The target was a bacterial transcriptional regulator of the GntR family, from the Terrabacteria group. Its binding site combined the start of the chain with two helices and the loop between them.

Target sequence: MFLLNLQSKIPLQEQIKNQMIRFIEVGILKEEDRLPSIRQLAQDNGINPNTVMKAYSELEKQGFVYNVPKKGVYVAKINVQQSLESEILNFLRPFQKNGMKQEQLEAIIQKLYREEKNA

The starting design was a helical minibinder of 69 residues: QLRRFLRQLRRARTRTEAEIVAVTLLDAIASGAFSGDAREIYRELERIVRRRGIDEDRVRELFERFRRQ

Predicted structure:
């Protein structure tokens, strides 16, 4: 499941944590998805379960996942406003690069909200 | 190794697991992590993806997002 670099200065637990964060950020691991068990992940990657446990613990401390006793570890709710903001910016960026001016974008947004109000 | 990733892709039980393995494998190929002919590895990956019914367009989209990270 993970591409681990044993020659890296970065500890294996940090590598696992960072790859999990990337999976969450790109949308492969979604809110409320259950992570593989520590045992299963360690077995699948041929690594010490303590290494996986430390990675999961750090993910939890940073708010990316939460532990449900006897059920497993789950992806935490992402801040909806920040996630939506990022999606909107990525959608808009090509228009900006193609020369659409800020004023044009603002006018379109105003039109969108007027149409919702008049529906 | 490569054989382990290909086996994990063949045995993936959920769409999420299949997507993780496929994207990770694509990133490894693009990074030169495997010896051998990259085109052969891409063809084998593509064959497994099609046989399993994995969404190729979604995997490509996720891979592009993953590389930008």
């Amino acid at each position: 499941m993970f591409l681990l670099n044993l020659q890296s200065k970065i500890p294996l637990q940090e590598q696992i944590k960072n790859q999990m964060i990337r999976f969450i950020e790109v949308g492969i691991l979604k809110e409320e998805d259950r992570l593989p068990s520590i045992r299963q992940l360690a077995q699948d990657n041929g690594i010490n379960p303590n290494t996986v446990m430390k990675a999961y613990s750090e993910l939890e401390k940073q708010g990316f996942v939460y532990n449900v006793p006897k059920k497993g570890v789950y992806v935490a709710k992402i801040n909806v406003q920040q996630s939506l903001e990022s999606e909107i910016l990525n959608f808009l960026r090509p228009f900006q690069k193609n020369g659409m001016k800020q004023e044009q974008l603002e006018a379109i947004i105003q039109k969108l909200y007027r149409e919702e109000k008049n529906a | 190794q490569l054989r382990r990733f290909l086996r994990q892709l063949r045995r993936a039980r959920t769409r999420t697991e299949a997507e993780i393995v496929a994207v990770t494998l694509l990133d490894a190929i693009a990074s030169g992590a495997f010896s051998g002919d990259a085109r052969e590895i891409y063809r084998e990956l593509e064959r497994i993806v099609r046989r399993r019914g994995i969404d190729e367009d979604r995997v490509r989209e996720l891979f592009e997002r993953f590389r930008r990270q």

On the target, Met1, Phe2, Leu3, Phe23, Val26, Ile28, Leu29 and Pro36 offered nonpolar surface, while Arg22, Lys30, Asp33 and Asp44 supplied charges. The binder faced the site with helices 1, 2 and 4. All structures here were computed rather than measured, so every effect on binding should be read as a prediction.

Each round mutated the baseline, meaning the best design so far. Mutations were carried forward only when they improved on it.

## Round 1: Q8N+I20M+F66W

Computed binding went down with Q8N+I20M+F66W. In the starting binder, Gln8 hydrogen-bonded to the backbone of target Met1 and Asp44, Ile20 sat among target Met1, Phe23, Ile28 and Leu29, and Phe66 lay against target Arg22 and Phe23. The variant could not be placed reliably on the target, so the cause remained unclear.

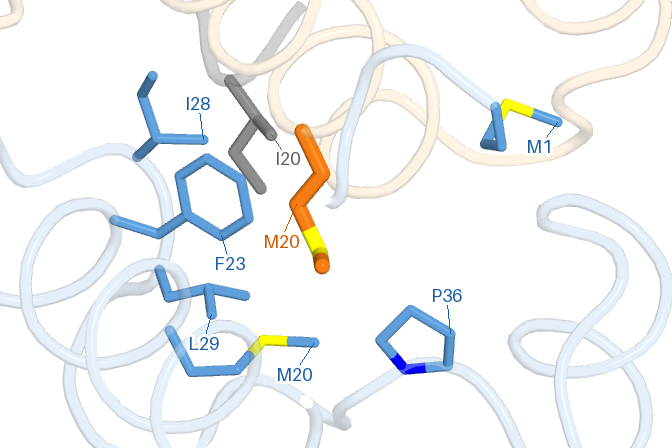
I20M is shown near target Met1, Phe23, Ile28 and Leu29, with the old side chain gray, the new one orange and target residues blue. Each close-up shows one of several predicted models, with close polar atoms joined by dashes; the discussion ignores those that don't recur across predictions.

## Round 2: T16W+L62R

T16W+L62R was expected to hurt. Binder Thr16 in helix 2 and Leu62 in helix 4 had both touched target Ile28. A bulky ring and a charged group may have suited that nonpolar neighbor poorly, though no dependable pose showed where they went.

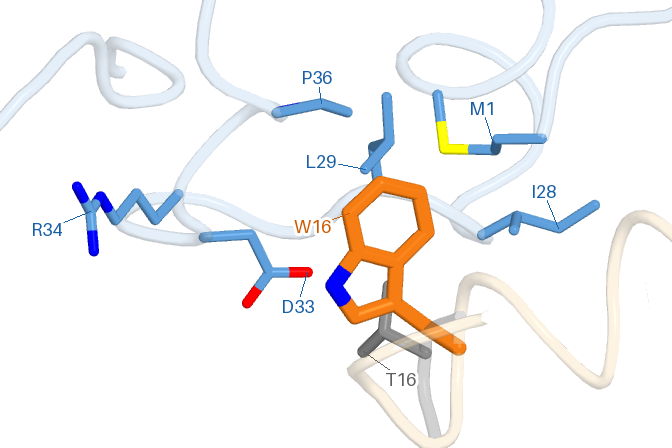
T16W is shown with target Ile28, Leu29, Asp33 and Pro36.

## Round 3: Q8W+V23I+L62M

Q8W+V23I+L62M lowered computed binding. It replaced the binder's hydrogen-bonding Gln8 with a large aromatic residue and reshaped Val23 and Leu62, both of which had rested against target Ile28. Crowding was plausible, but the new contacts were uncertain.

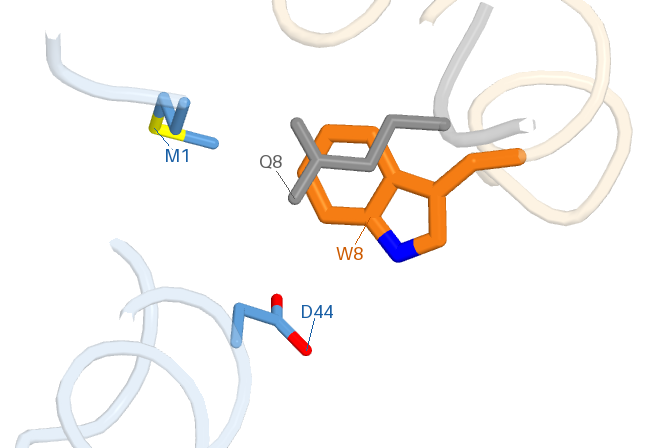
Q8W is shown near target Met1 and Asp44, with the variant laid onto the baseline's pose.

## Round 4: T16I+I20M+E61R

With T16I+I20M+E61R, computed binding fell. Binder Thr16 and Ile20 had shared target Ile28, whereas Glu61 in helix 4 had no steady partner. Without a trustworthy pose, altered packing could not be separated from the charge reversal.

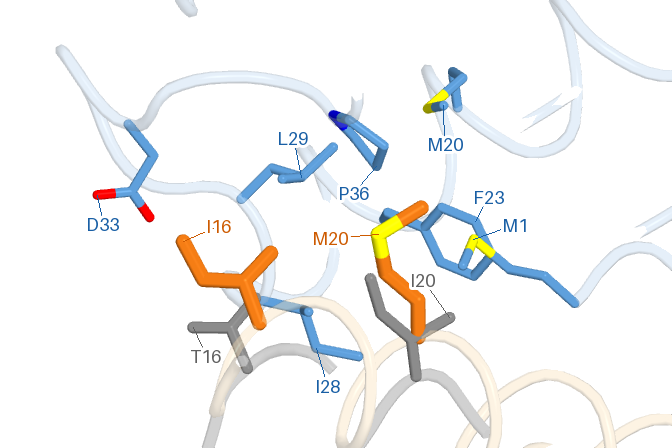
I20M and T16I are shown with target Met1, Phe23, Ile28, Leu29 and Asp33.

## Round 5: D27V+R65K

D27V+R65K was expected to hurt, leaving the starting design as the baseline. Binder Arg65 in helix 4 had touched target Val26 and hydrogen-bonded to its backbone, while Asp27 in helix 2 made no consistent contact. The variant's placement was too uncertain to explain the loss.

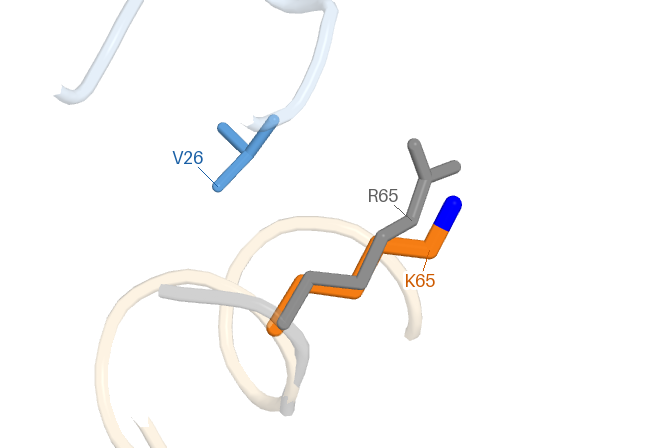
R65K is shown beside target Val26.

## Round 6: Q8N+T16I+R65K

Computed binding went up with Q8N+T16I+R65K, which became the baseline. The binder's shorter Asn8 gave up the hydrogen bond to target Met1 but kept the one to the Asp44 backbone and settled against that residue. Binder Ile16 met target Leu29 and Asp33 instead of Ile28, and Lys65 retained contact with target Val26 without the backbone bond. Elsewhere, binder Arg4 and Val21 reached target Asn45 and Met1, respectively, while Ile20 lost target Leu29.

Exchanging threonine's hydroxyl for more hydrocarbon may have suited the surface around Leu29. Yet each mutation had already appeared in a losing combination, so the gain could be credited only to the set.

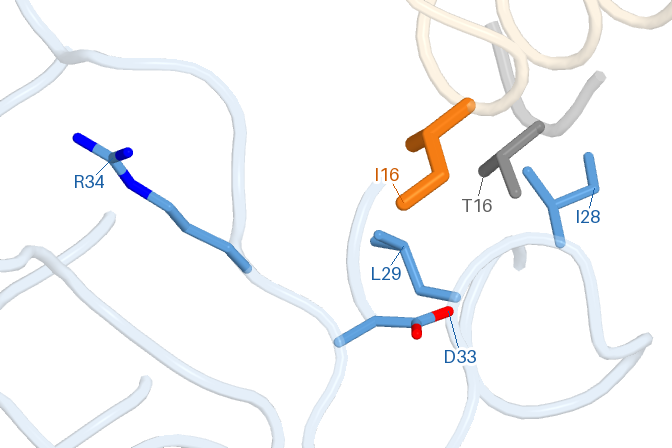
T16I is shown with target Ile28, Leu29, Asp33 and Arg34.

## Round 7: N8H+R58E

N8H+R58E sent computed binding sharply down. Binder Asn8 had bonded to the backbone of target Asp44, and Arg58 in helix 4 to that of Gly27. Arg58 also lay near the target's positive Lys30, making glutamate look attractive on charge alone. Disturbing the backbone bonds may have outweighed that attraction, although no reliable pose emerged.

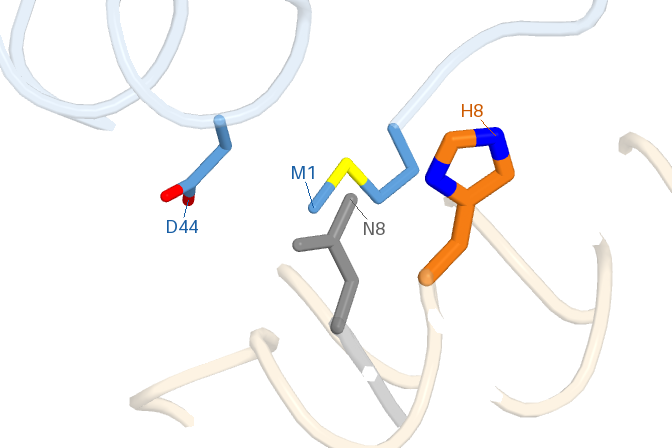
N8H is shown with target Met1 and Asp44.

## Round 8: Q1E+Q69M

Q1E+Q69M left computed binding about level and was not kept. Binder Glu1 lost the hydrogen bond that Gln1 had made to the backbone of target Leu4. At the other end, Met69 touched target Glu25 and Val26, where Gln69 had touched Arg22 and Val26. Either these terminal contacts mattered little or the changes offset each other.

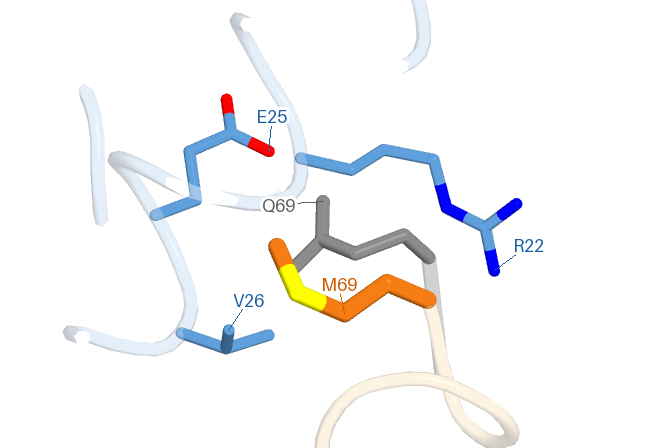
Q69M is shown with target Arg22, Glu25 and Val26.

## Round 9: F5I+R15E+F34P

F5I+R15E+F34P was expected to hurt badly. Binder Phe5 in helix 1 had covered target Met1, Phe2 and Leu3, Arg15 only grazed target Ile28 and Asp33, and Phe34 had no stable target contact. The variant's position was unresolved. Isoleucine may have covered less surface than the ring, or proline may have strained the binder's loop.

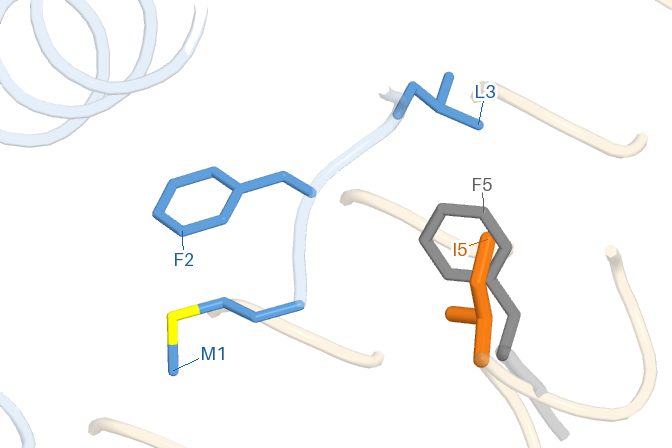
F5I is shown with target Met1, Phe2 and Leu3.

## Round 10: R4N+R13Y+F66W

A large drop in computed binding followed R4N+R13Y+F66W. Binder Arg4 had touched target Asn45, the loop residue Arg13 had hydrogen-bonded to target Gln40, and Phe66 had leaned on target Arg22, Phe23 and Val26. With separate regions altered and no credible pose, no single cause stood out.

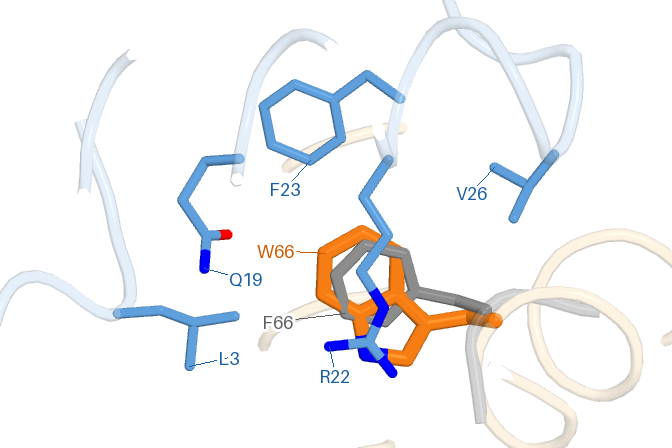
F66W is shown with target Gln19, Arg22, Phe23 and Val26.

## Round 11: I20F+A28S

Computed binding fell steeply with I20F+A28S. In binder helix 2, Ile20 had nestled among target Met1, Phe23 and Ile28, and Ala28 against target Leu3. A rigid ring may have fitted the first patch poorly, or a hydroxyl the second, but the modeled complex was too uncertain to tell.

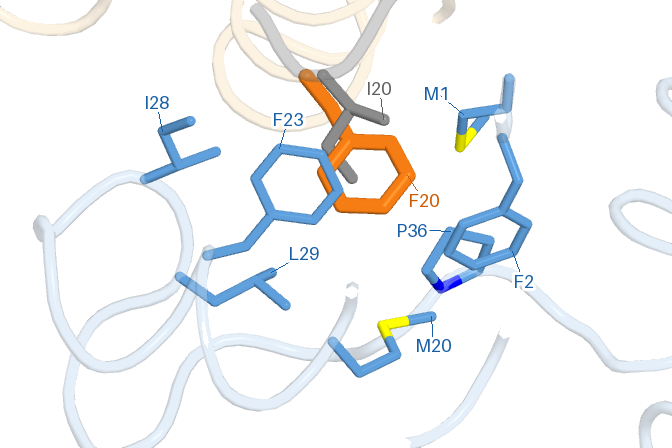
I20F is shown with target Met1, Phe23, Ile28 and Pro36.

## Round 12: R4M+I20T

R4M+I20T was expected to hurt greatly. Binder Arg4 had lain beside target Asn45, and Ile20 in the hydrophobic patch around target Phe23. The new contacts could not be established, but a smaller, polar threonine would plausibly fill that patch less well.

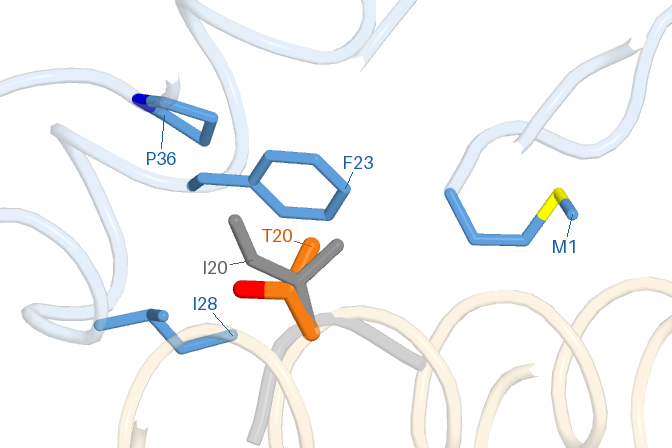
I20T is shown near target Met1, Phe23, Ile28 and Pro36, with the variant laid onto the baseline's pose.

## Round 13: Q1D+T24I+R58E

Q1D+T24I+R58E drove computed binding far down. Binder Gln1 and Arg58 had bonded to the target backbone at Leu4 and Gly27, and Thr24 in helix 2 had touched target Phe2. No convincing pose remained. R58E had now featured in two large losses, which cast suspicion on it without isolating it.

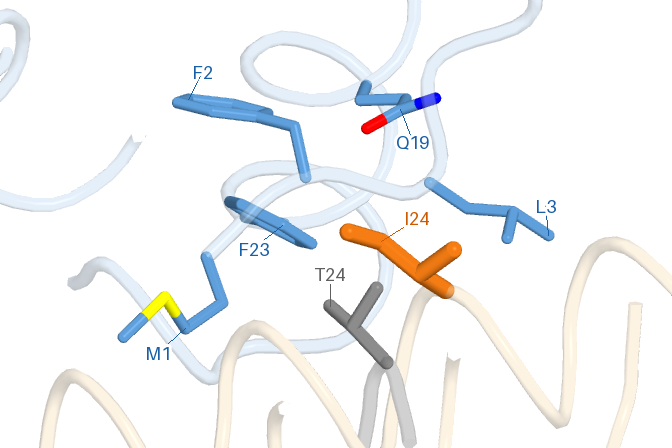
T24I is shown with target Met1, Phe2, Leu3 and Phe23.

## Round 14: F5L+N8H

Computed binding went down with F5L+N8H. Binder Leu5 reached only target Met1, losing the ring's contacts with Phe2 and Leu3. His8 touched target Met1 and Asp44, but the backbone hydrogen bond moved from Asp44 to Met1, and binder Arg4 lost target Asn45.

These shifts apparently outweighed a new salt bridge from binder Arg11 to target Asp44 and a contact between binder Gln1 and target Leu3.

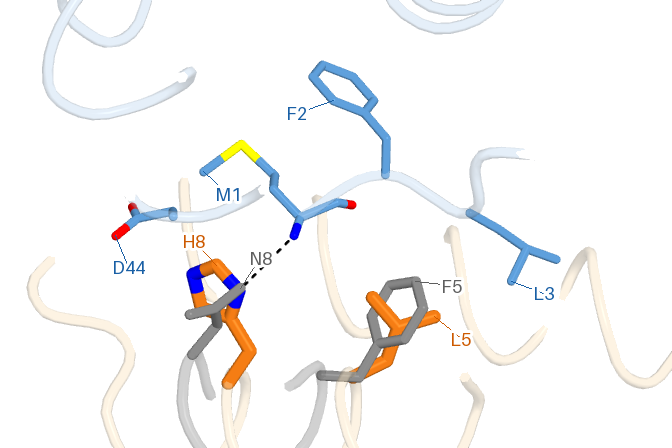
F5L and N8H are shown with target Met1, Phe2, Leu3 and Asp44.

## Round 15: E17Y+I20M+L62Y

E17Y+I20M+L62Y was expected to help, and all three mutations entered the baseline. Binder Glu17 in helix 2 had only brushed target Pro36 and Gln40, whereas Tyr17 lay against Met1, Pro36 and Asp44 and hydrogen-bonded to Asp44. The binder's flexible Met20 kept target Met1 and Phe23 while trading Ile28 for Leu29 and Pro36.

Binder Tyr62 retained leucine's contact with target Ile28, added Val26 and Gly27, and hydrogen-bonded to Lys30 and the Gly27 backbone. Binder Thr24 also gained target Met1. Tyrosine probably suited both spots because its ring can cover nonpolar surface while its hydroxyl meets a polar neighbor, though no mutation was tested alone.

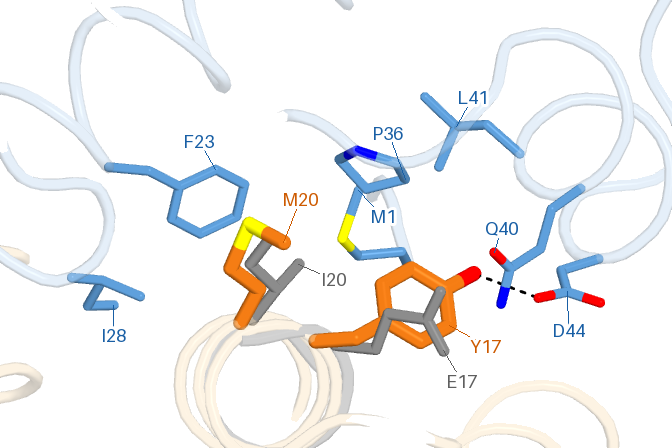
I20M and E17Y are shown with target Met1, Phe23, Pro36, Gln40 and Asp44.

## Round 16: R4A+V23I

With R4A+V23I, computed binding dropped sharply. Binder Ala4 lost arginine's contacts with target Asp44 and Asn45, while Ile23 touched target Ile28 just as valine had. Binder Tyr17 gained target Gln40, but Ala33 lost target Leu3 and Tyr62 lost target Val26. Extra bulk at position 23 may have nudged the interface, although the contacts did not clearly explain so large a loss.

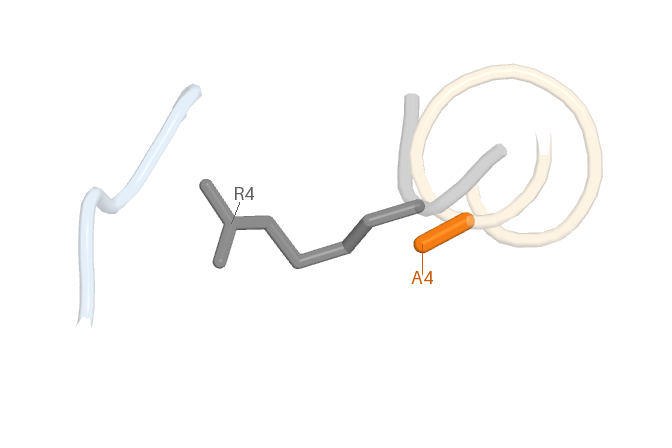
R4A is shown with the old binder laid onto the new pose and no target residue close enough to draw.

## Round 17: N8Y+Y17W

N8Y+Y17W was expected to hurt severely. Binder Asn8 and Tyr17 had both hydrogen-bonded to target Asp44. Both replacements were larger, and tryptophan lacks tyrosine's hydroxyl, so that arrangement may have been disrupted. The variant could not be positioned with confidence.

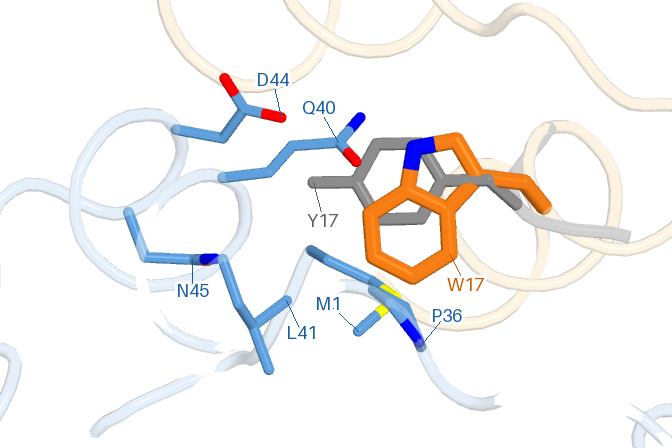
Y17W is shown near target Met1, Pro36, Gln40 and Asp44, with the variant laid onto the baseline's pose.

## Round 18: M20W+Y62S+F66E

Computed binding plunged with M20W+Y62S+F66E. The set put a bulky ring where binder Met20 had fitted beside target Phe23, and removed the rings of Tyr62 and Phe66, which together covered target Phe23, Val26 and Ile28. Crowding and lost nonpolar contact were likely causes, though there was no firm pose to check.

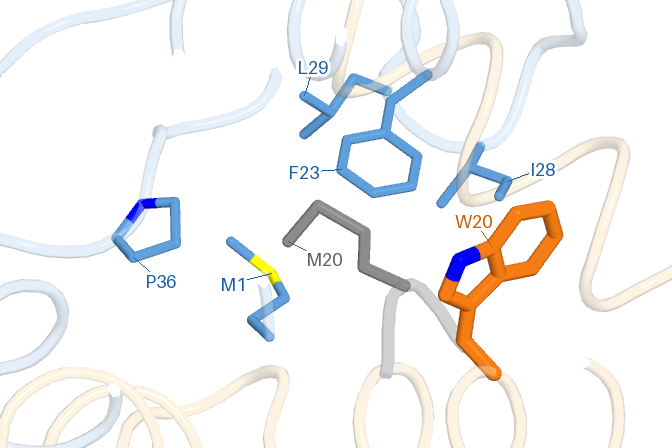
M20W is shown near target Met1, Phe23, Leu29 and Pro36, with the variant laid onto the baseline's pose.

## Round 19: R4H+F66W

R4H+F66W raised computed binding and was kept. Binder Trp66 preserved phenylalanine's contacts with target Arg22, Phe23 and Val26, along with the hydrogen bond from its own backbone to Arg22, and extended to Gln19. Binder His4 had no steady partner, Ala33 lost target Leu3, and Arg15 came near the like-charged target Lys30.

The broader ring offered a plausible explanation, but F66W had also appeared in two losing sets, so any benefit depended on context. Arg4's contacts with target Asp44 and Asn45 were evidently dispensable here, suggesting that their loss alone did not explain round 16.

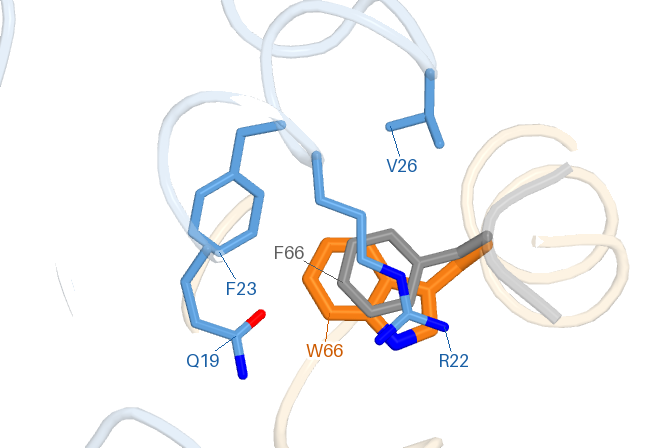
F66W is shown beside target Gln19, Arg22, Phe23 and Val26.

## The resulting design

The best design came from round 19 and carried R4H+Q8N+T16I+E17Y+I20M+L62Y+R65K+F66W. Its computed binding was far better than that of the starting design, and its interface was modeled with confidence.

Final sequence: QLRHFLRNLRRARTRIYAEMVAVTLLDAIASGAFSGDAREIYRELERIVRRRGIDEDRVREYFEKWRRQ

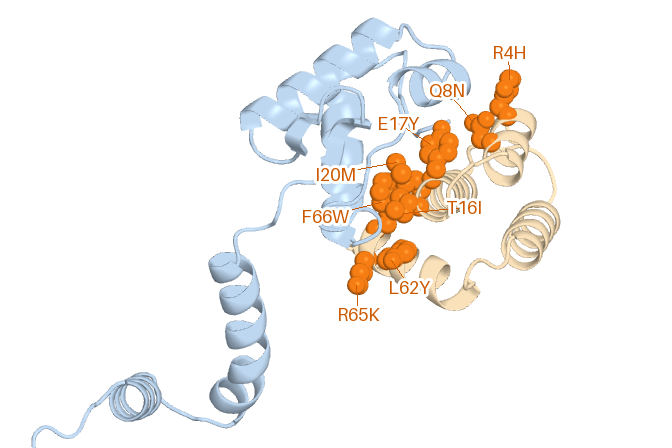
The whole final complex is shown with the target pale blue, the binder pale orange and side chains that differ from the start as orange spheres.

## What the predictions favored

The predictions favored a nonpolar center on binder helix 2, with flexible Met20 against the target's Met20, Phe23 and Pro36, compact Val23 against target Ile28, and Thr24 against target Phe23. Around it they favored aromatic binder residues: Tyr17 hydrogen-bonding to target Asp44, Tyr62 covering target Gly27 and Ile28 while bonding to Lys30, and Trp66 spanning the target helix from Gln19 to Val26. The small amide of binder Asn8 met the target's Asp44 backbone, while Phe5, Ile16 and Lys65 rested against target Met1, Asp33 and Val26, respectively.

The predictions disfavored binders with aromatic residues at position 8, aromatics or threonine at 20, aliphatic replacements for Phe5, isoleucine at 23 or glutamate at 58, as well as the one stripped of its rings at 62 and 66. Because every mutation came with others, these preferences describe combinations, and a substitution from a losing set may still merit a test with different partners.